Reading a nanobody interface on a MoaD/ThiS family protein

The binder covered a patch of strands and neighbouring loops, with a helix at one edge, on a MoaD/ThiS family protein from Alteromonadaceae. All structures and binding outcomes here came from computation, not experiment.

Target: MATVKFFASVREQLHTSEVAVSIHEMTGETSATVTELVTGMIKDDEKWQLLSAEHLLVAVNQTMSSRDTVIKDSDEIAFFPAVTGG

Starting nanobody: QVQLQESGGGLVQAGGSLRLSCAAAGRTDSLLSMGWFRQAPGKEREFVGTMNLGDGIAYYADSVKGRFIISRDNAKNTVYLQMNSLKPEDTAVYYCAADSDEFPLGGDSLYWGQGTQVTVSS

Here is the predicted structure of the unmutated complex.
């Protein structure tokens, strides 16, 4: 199972801080991109549409990453709002 | 109120190391995150890394991954930034940030230090 975490306004809007997702069950493959993960989550429940927003930042295993980053089960994927410093 | 006090900046040669400190004082029990941003001349302030104070897990910008390590001293309400294998492009003013949310990412944090200069010469 991959762990998907949500922080700050993302957590607040989703009313959830963390969910577990099986990459293998969702995609039929041992790995996927973050984009493919989000697409699969949205297919299961439309509430996840928020995660497709371009302004959201992503981290994979505690490193800020792109949505093209390849992930597998046991990985941690975190979503953060992008905010400007003013 | 929370006050942040940064220290440890300076001049260092490329390949060298520095350790920055950020001590938090005041009503620190409401803080959920502490982290680091930096701003080079003529550039926007950019995220370096942050630590969730609850679980101690840190997140890093890709540009510093594997070179910078955030740690803390719970007894002193202090967060450190260990900067290794420094490069001239790491030259910037480094700011400590703290927030009552788990993640101060985009420079919109509740509390900020005054900044400390790090200069990496080639």

Numbering runs sequentially along each chain, without an antibody scheme. The binder approached through two variable loops, CDR2 and CDR3, and nearby framework residues. Swaps were always in the binder, and each variant was compared with the baseline, the best design up to that point.

1. The opening variant had tyrosine in place of Leu105, a CDR3 residue that rested on target Phe80. It was classed as affinity-reducing in the prediction. No reliable pose emerged; the larger, polar-tipped ring may have fitted this hydrophobic spot poorly.

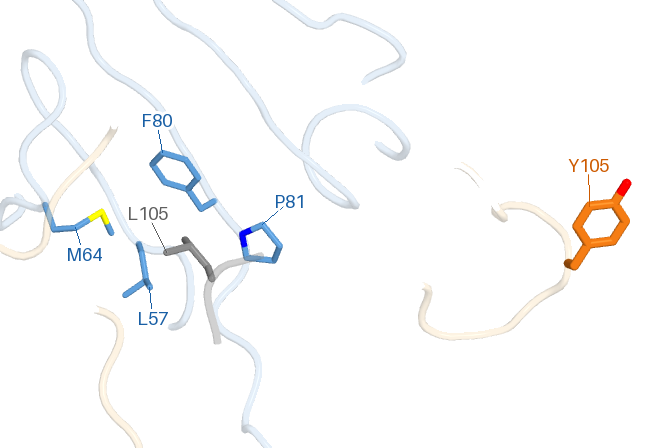
Tyrosine at 105, overlaid on the earlier pose near target Leu57, Met64 and Phe80, with the old side chain gray, the new orange and target residues blue. Each close-up shows one of several predicted models, with close polar atoms joined by dashes; the description keeps to bonds found in a majority of the models.

2. CDR3 received tryptophan in place of Glu102, arginine in place of Phe103, tyrosine in place of Gly106 and tryptophan in place of Asp108. Glu102 had formed a salt bridge with target Arg11 and touched Phe7, while Phe103 lay against target Phe7 and Phe80; the others made little contact. The modelled binder appeared to bind much less tightly. Its placement was uncertain, plausibly because a charge pair and aromatic packing were removed together.

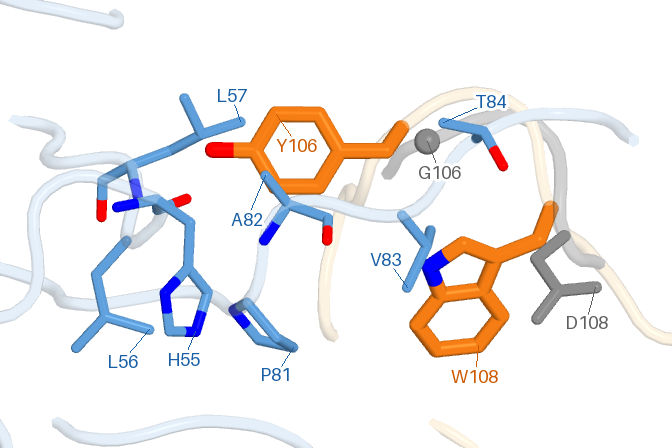
Tyrosine at 106 and tryptophan at 108, overlaid on the earlier pose near target Ala82, Val83 and Thr84.

3. This variant carried valine in place of Ala58 in CDR2 and, in CDR3, lysine in place of Ser100, isoleucine in place of Leu105 and threonine in place of Gly106. Leu105 had touched target Phe80, Ala58 and Gly106 had grazed the target, and Ser100 had no stable contact. For predicted binding the set was beneficial, and it became the baseline. Ile105 reached target Leu57, Met64 and Phe80, while Thr106 packed against target Ala82 and Val83 and hydrogen-bonded to the latter's backbone. These contacts offered a likely explanation, though no swap was isolated.

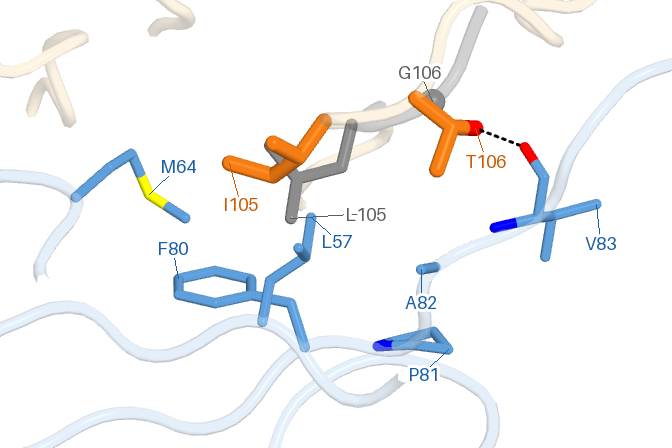
Isoleucine at 105 and threonine at 106 beside target Leu57, Met64, Phe80, Ala82 and Val83.

4. Next came valine in place of Tyr59, tryptophan in place of Asp101, methionine in place of Glu102 and phenylalanine in place of Thr106. Tyr59, in CDR2, had covered target Phe7, Ala59, Gln62, Ala78 and Phe80 and hydrogen-bonded to Glu76. Glu102 held target Arg11, Thr106 held Val83, and Asp101 now lacked a steady partner. The predicted bond was far weaker than the baseline's. No pose was dependable, perhaps because several anchors disappeared at once.

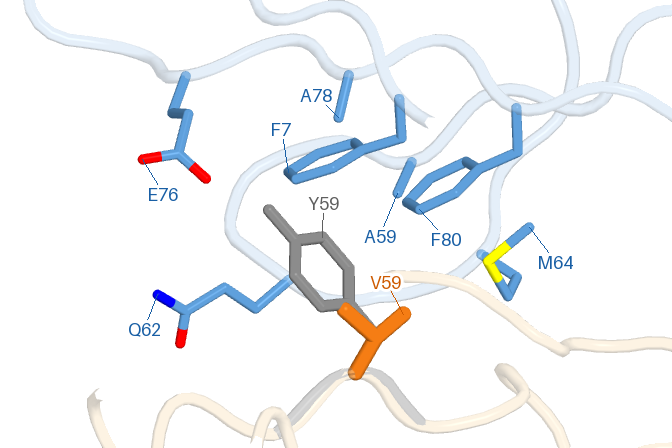
Valine at 59, overlaid on the earlier pose near target Phe7, Gln62, Glu76 and Phe80.

5. Methionine in place of Glu102, the partner of target Arg11, accompanied leucine in place of Ile105, which contacted target Leu57, Met64 and Phe80. The computed classification was strongly affinity-reducing. The pose was unresolved. Leucine had been tolerated in the starting design, so losing the salt bridge was the likelier cause.

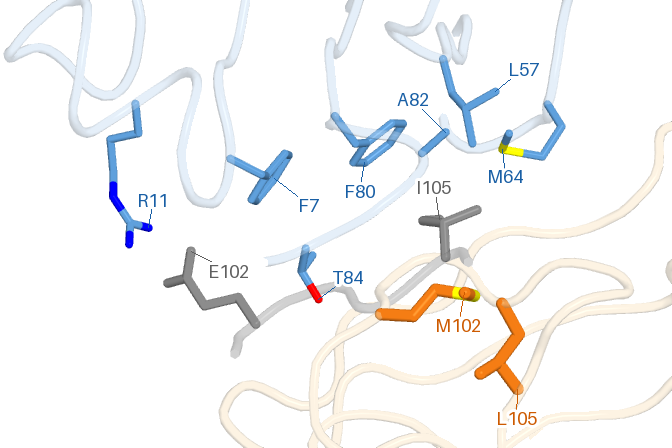
Methionine at 102 and leucine at 105 with target Arg11, Leu57, Met64 and Phe80.

6. Proline in place of Tyr59 and methionine in place of Phe103 replaced both rings that lay against target Phe7 and Phe80. The binder was predicted to bind much less tightly. It found no convincing position. Flat rings probably suited this aromatic surface, and proline may also have distorted the binder's backbone.

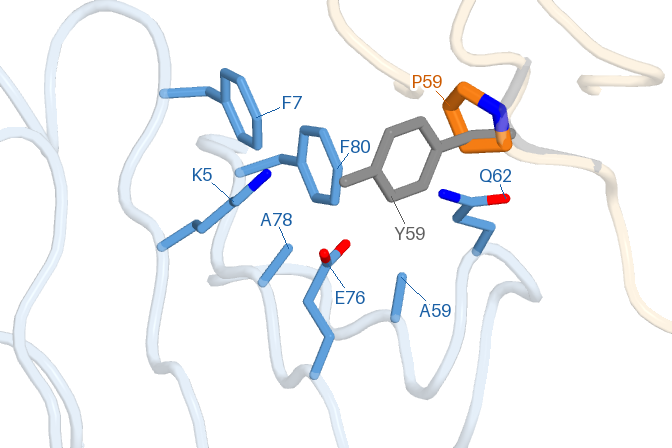
Proline at 59, overlaid on the earlier pose near target Phe7, Glu76 and Phe80.

7. The swaps were lysine in place of Leu32 in CDR1, threonine in place of both Ile57 and Val58, and leucine in place of Ile105. Leu32 had no regular partner, Ile57 and more faintly Val58 met target Gln62, and Ile105 sat on the hydrophobic patch around target Met64. For computed binding the combination was detrimental. Without a trustworthy pose, the cause remained open.

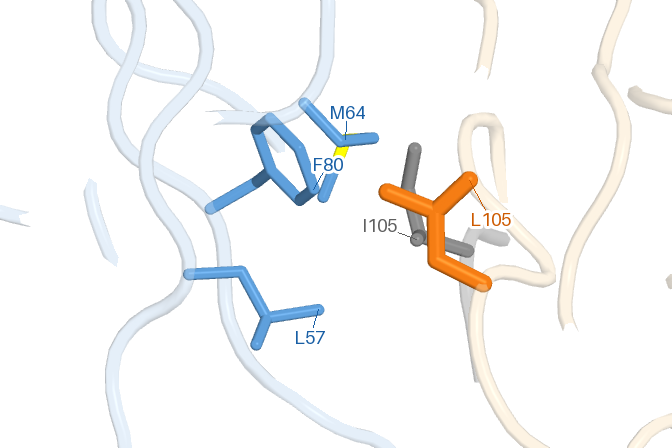
Leucine at 105 beside target Leu57, Met64 and Phe80.

8. Asparagine in place of Tyr59, with its broad contact around target Phe7 and Phe80, was paired with alanine in place of Asp101, which had no steady contact. The expected bond was much weaker than in the baseline. No clear pose formed. Asparagine could hardly cover the same surface, but the swap at 101 may also have mattered.

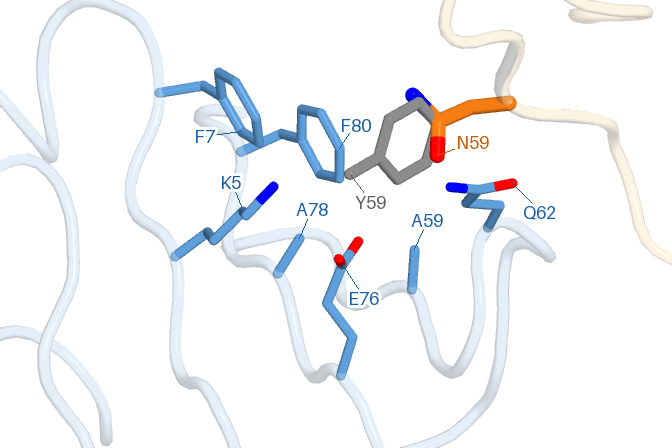
Asparagine at 59, overlaid on the earlier pose near target Phe7, Gln62 and Glu76.

9. This variant had asparagine in place of Ile57, methionine in place of Ile105, and valine in place of both Thr106 and Asp108. The old residues had touched target Gln62, the Met64 patch and, for the last two, Val83. The prediction classed it as affinity-reducing. Its pose was doubtful. Valine resembles threonine without the hydroxyl, so a lost hydrogen bond was one possible cause.

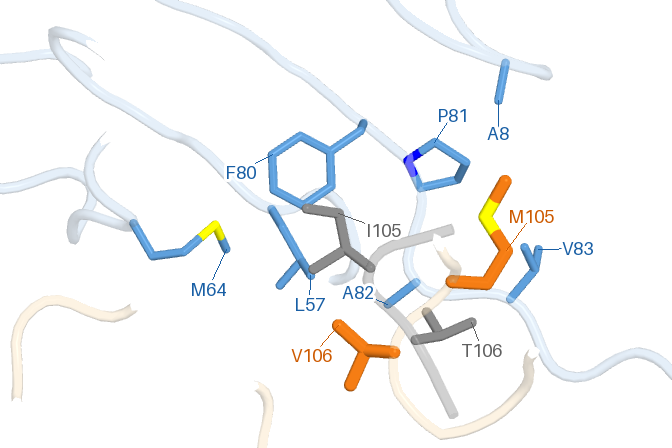
Methionine at 105 and valine at 106 near target Met64, Phe80, Ala82 and Val83.

10. Glycine in place of Asp101 altered a CDR3 residue with no lasting target contact. In the model, the binder appeared to bind far less tightly. No reliable pose remained, and contacts did not explain why; glycine may have loosened this version of the loop.

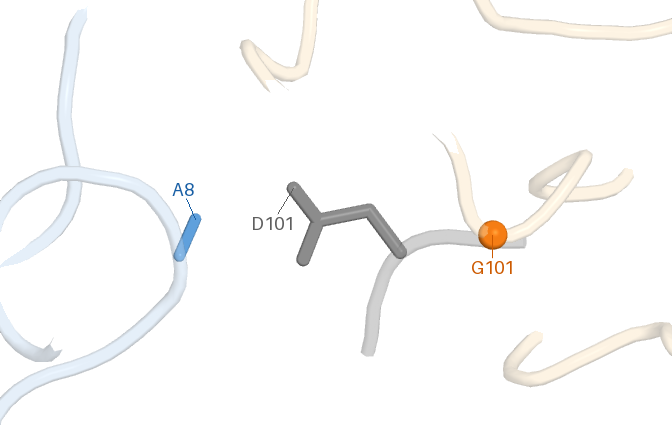
Glycine at 101, overlaid on the earlier pose near target Ala8.

11. Valine in place of Pro104 changed another CDR3 residue without a steady partner. For predicted binding the swap was highly beneficial, and it entered the baseline. Val104 made no stable contact either, but Val58 gained a backbone hydrogen bond with target Gln62 and Asp108 bonded to target Thr84. Ile57's packing and Thr106's bond to target Val83 were lost. Removing proline's backbone constraint presumably let the binder settle differently.

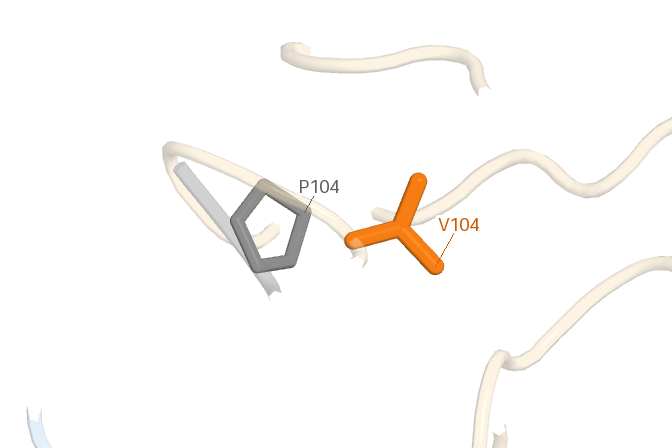
Valine at 104, with no target residue near enough to draw.

12. Valine in place of Phe103, which lay on target Phe7 and Phe80, came with histidine in place of Asp108, which hydrogen-bonded to target Thr84. The modelled bond with the target was weaker than the baseline's. Val103 reached only target Phe80, His108 merely packed on target Val83, and Val58 lost its hydrogen bond. Tyr59 regained a bond to target Glu76, apparently too little compensation.

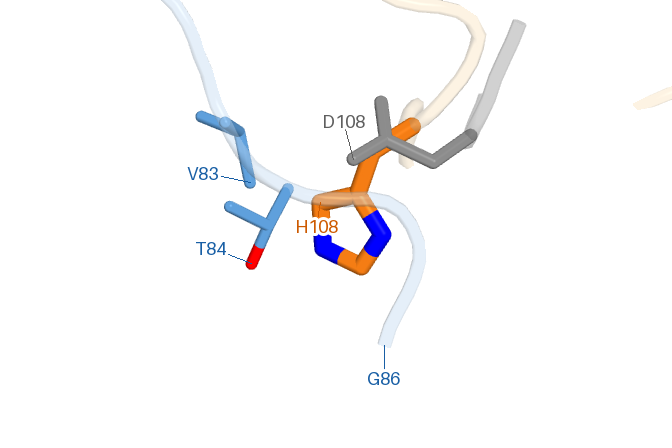
Histidine at 108 beside target Val83, Thr84 and Gly86.

13. The variant combined threonine in place of Val58, tyrosine in place of Asp101, valine in place of Phe103 and glycine in place of Thr106. These had contacted, respectively, target Gln62, Thr84, the two phenylalanines and Ala82. Its predicted classification was strongly affinity-reducing. Tyr101 met target Ala8 and Glu12, and Val103 touched both rings, but Thr58 and Gly106 only brushed the surface. Ile105 left target Leu57 and Asp108 lost its bond to Thr84, suggesting a generally looser grip.

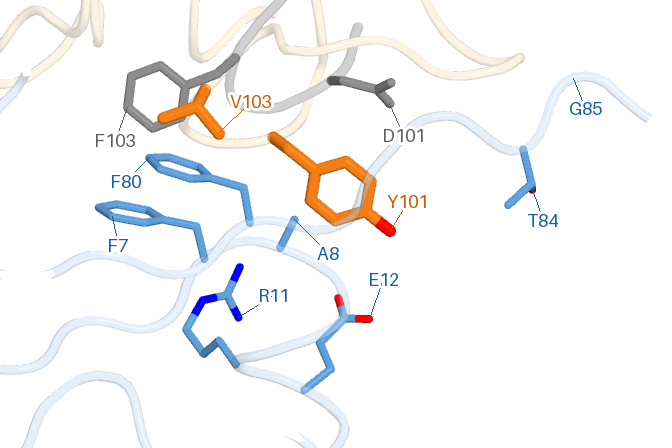
Tyrosine at 101 and valine at 103 near target Phe7, Ala8, Glu12 and Phe80.

14. Glycine in place of Asp101, which now rested on target Thr84, was joined by alanine in place of Ser109, a CDR3 residue without steady contact. The binder was predicted to bind more tightly, and both swaps joined the baseline. Gly101 just grazed target Gly85 and Ala109 had no stable partner, but Asp108 gained a bond to the backbone of target Thr84. The contrast with variant 10 suggested that glycine's effect depended on Val104, Ala109 or both.

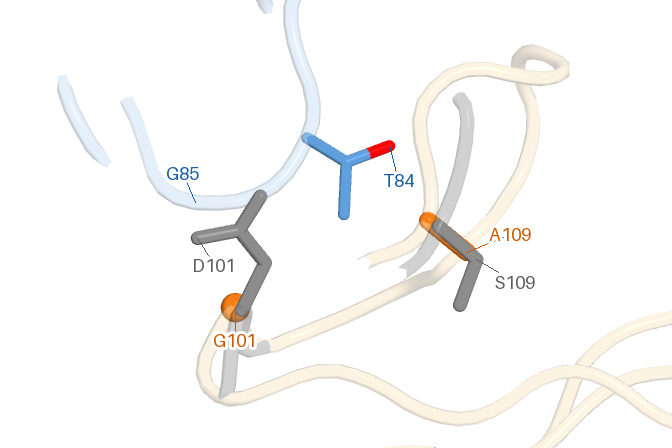
Glycine at 101 and alanine at 109 with target Thr84 and Gly85.

15. Phenylalanine in place of Ile105 enlarged the side chain lying on target Leu57, Met64 and Phe80. For expected binding the swap was detrimental. The ring kept those partners, but Tyr59 exchanged target Phe7 for Met64, and Thr106 lost a bond to the backbone of target Ala82. As with tyrosine earlier, the bulk probably disturbed the fit.

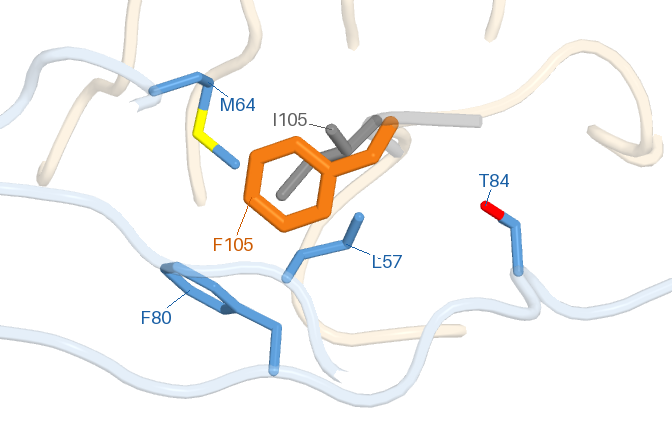
Phenylalanine at 105 beside target Leu57, Met64 and Phe80.

16. Here the binder had arginine in place of Ile57, methionine in place of Tyr59, leucine in place of Phe103 and tyrosine in place of Asp108. Ile57 had skimmed target Gln62, the two rings had covered target Phe7 and Phe80, and Asp108 had gripped target Thr84. The computed bond was far weaker than in the baseline. No credible pose survived, suggesting that hydrophobicity alone could not replace those rings and hydrogen bonds.

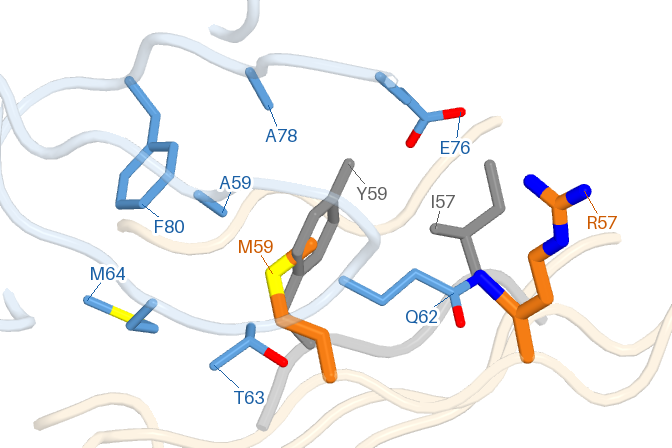
Arginine at 57 and methionine at 59 near target Gln62, Glu76 and Phe80.

17. Proline in place of Ile57 and serine in place of Gly101 changed residues that lightly touched target Gln62 and Gly85, respectively. The pair was classed as affinity-reducing in the model. Pro57 grazed the surface and Ser101 bonded to the backbone of target Gly85, but Thr106 lost its bond to target Ala82, perhaps the more valuable one.

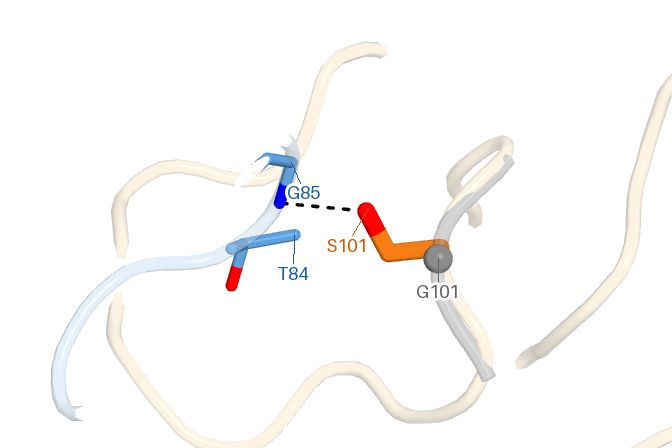
Serine at 101 beside target Thr84 and Gly85.

18. This variant used arginine in place of Ile57, isoleucine in place of Gly101, phenylalanine in place of Ile105 and methionine in place of Thr106. The first two old residues had made only glancing contact, Ile105 covered the Met64 patch, and Thr106 hydrogen-bonded to target Ala82 and Thr84. The modelled binder appeared to bind much less tightly. Arg57 paired with target Glu76 but approached the like-charged Lys5, Ile101 met target Val83, and Phe105 kept the patch. Thr106's bonds, Asp108's bond to the target backbone and Tyr59's contact with target Phe7 vanished, probably outweighing the gains.

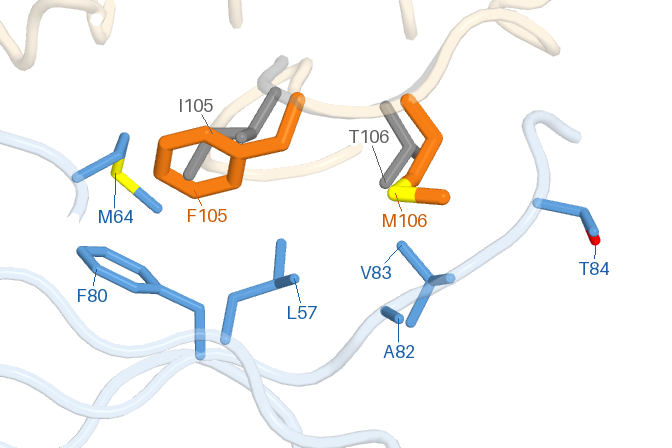
Phenylalanine at 105 and methionine at 106 near target Met64, Phe80, Ala82 and Thr84.

The best design was variant 14, carrying Val58, Lys100, Gly101, Val104, Ile105, Thr106 and Ala109. It was predicted to bind far better than the start, with a confidently modelled interface.

Final nanobody: QVQLQESGGGLVQAGGSLRLSCAAAGRTDSLLSMGWFRQAPGKEREFVGTMNLGDGIVYYADSVKGRFIISRDNAKNTVYLQMNSLKPEDTAVYYCAADKGEFVITGDALYWGQGTQVTVSS

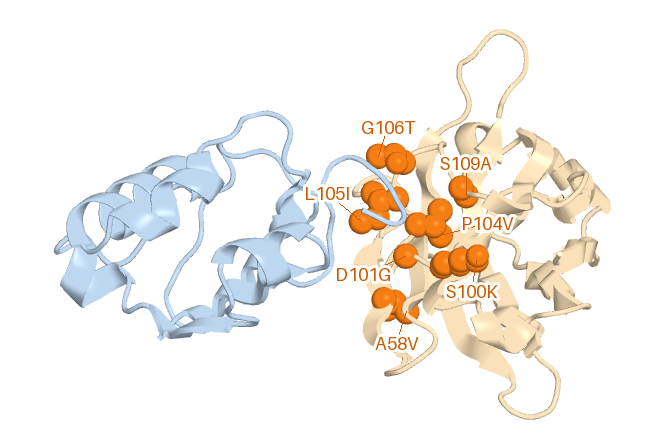
The final complex, with the target pale blue, the binder pale orange and side chains differing from the start as orange spheres.

The predictions favored aromatic rings at binder positions 59 and 103 over target Phe7 and Phe80, and glutamate at 102 opposite target Arg11, although these positions were only changed alongside others. They favored a compact, branched isoleucine at 105 against target Leu57, Met64 and Phe80, and small hydrogen-bonding side chains, Thr106 and Asp108, along the target loop from Ala82 to Thr84. Binder Val58 and Tyr60 supplied backbone bonds to the target's Gln62 to Met64 stretch, supported by framework Phe47, Asp62 and Lys65.

Loop shape also seemed to matter: valine was preferred to proline at 104, and glycine at 101 was favored only alongside Val104 and Ala109. The predictions argued against aromatic bulk at 105, removing the rings or the salt bridge, and gaining peripheral contacts at the expense of hydrogen bonds to the target's Ala82 to Thr84 loop.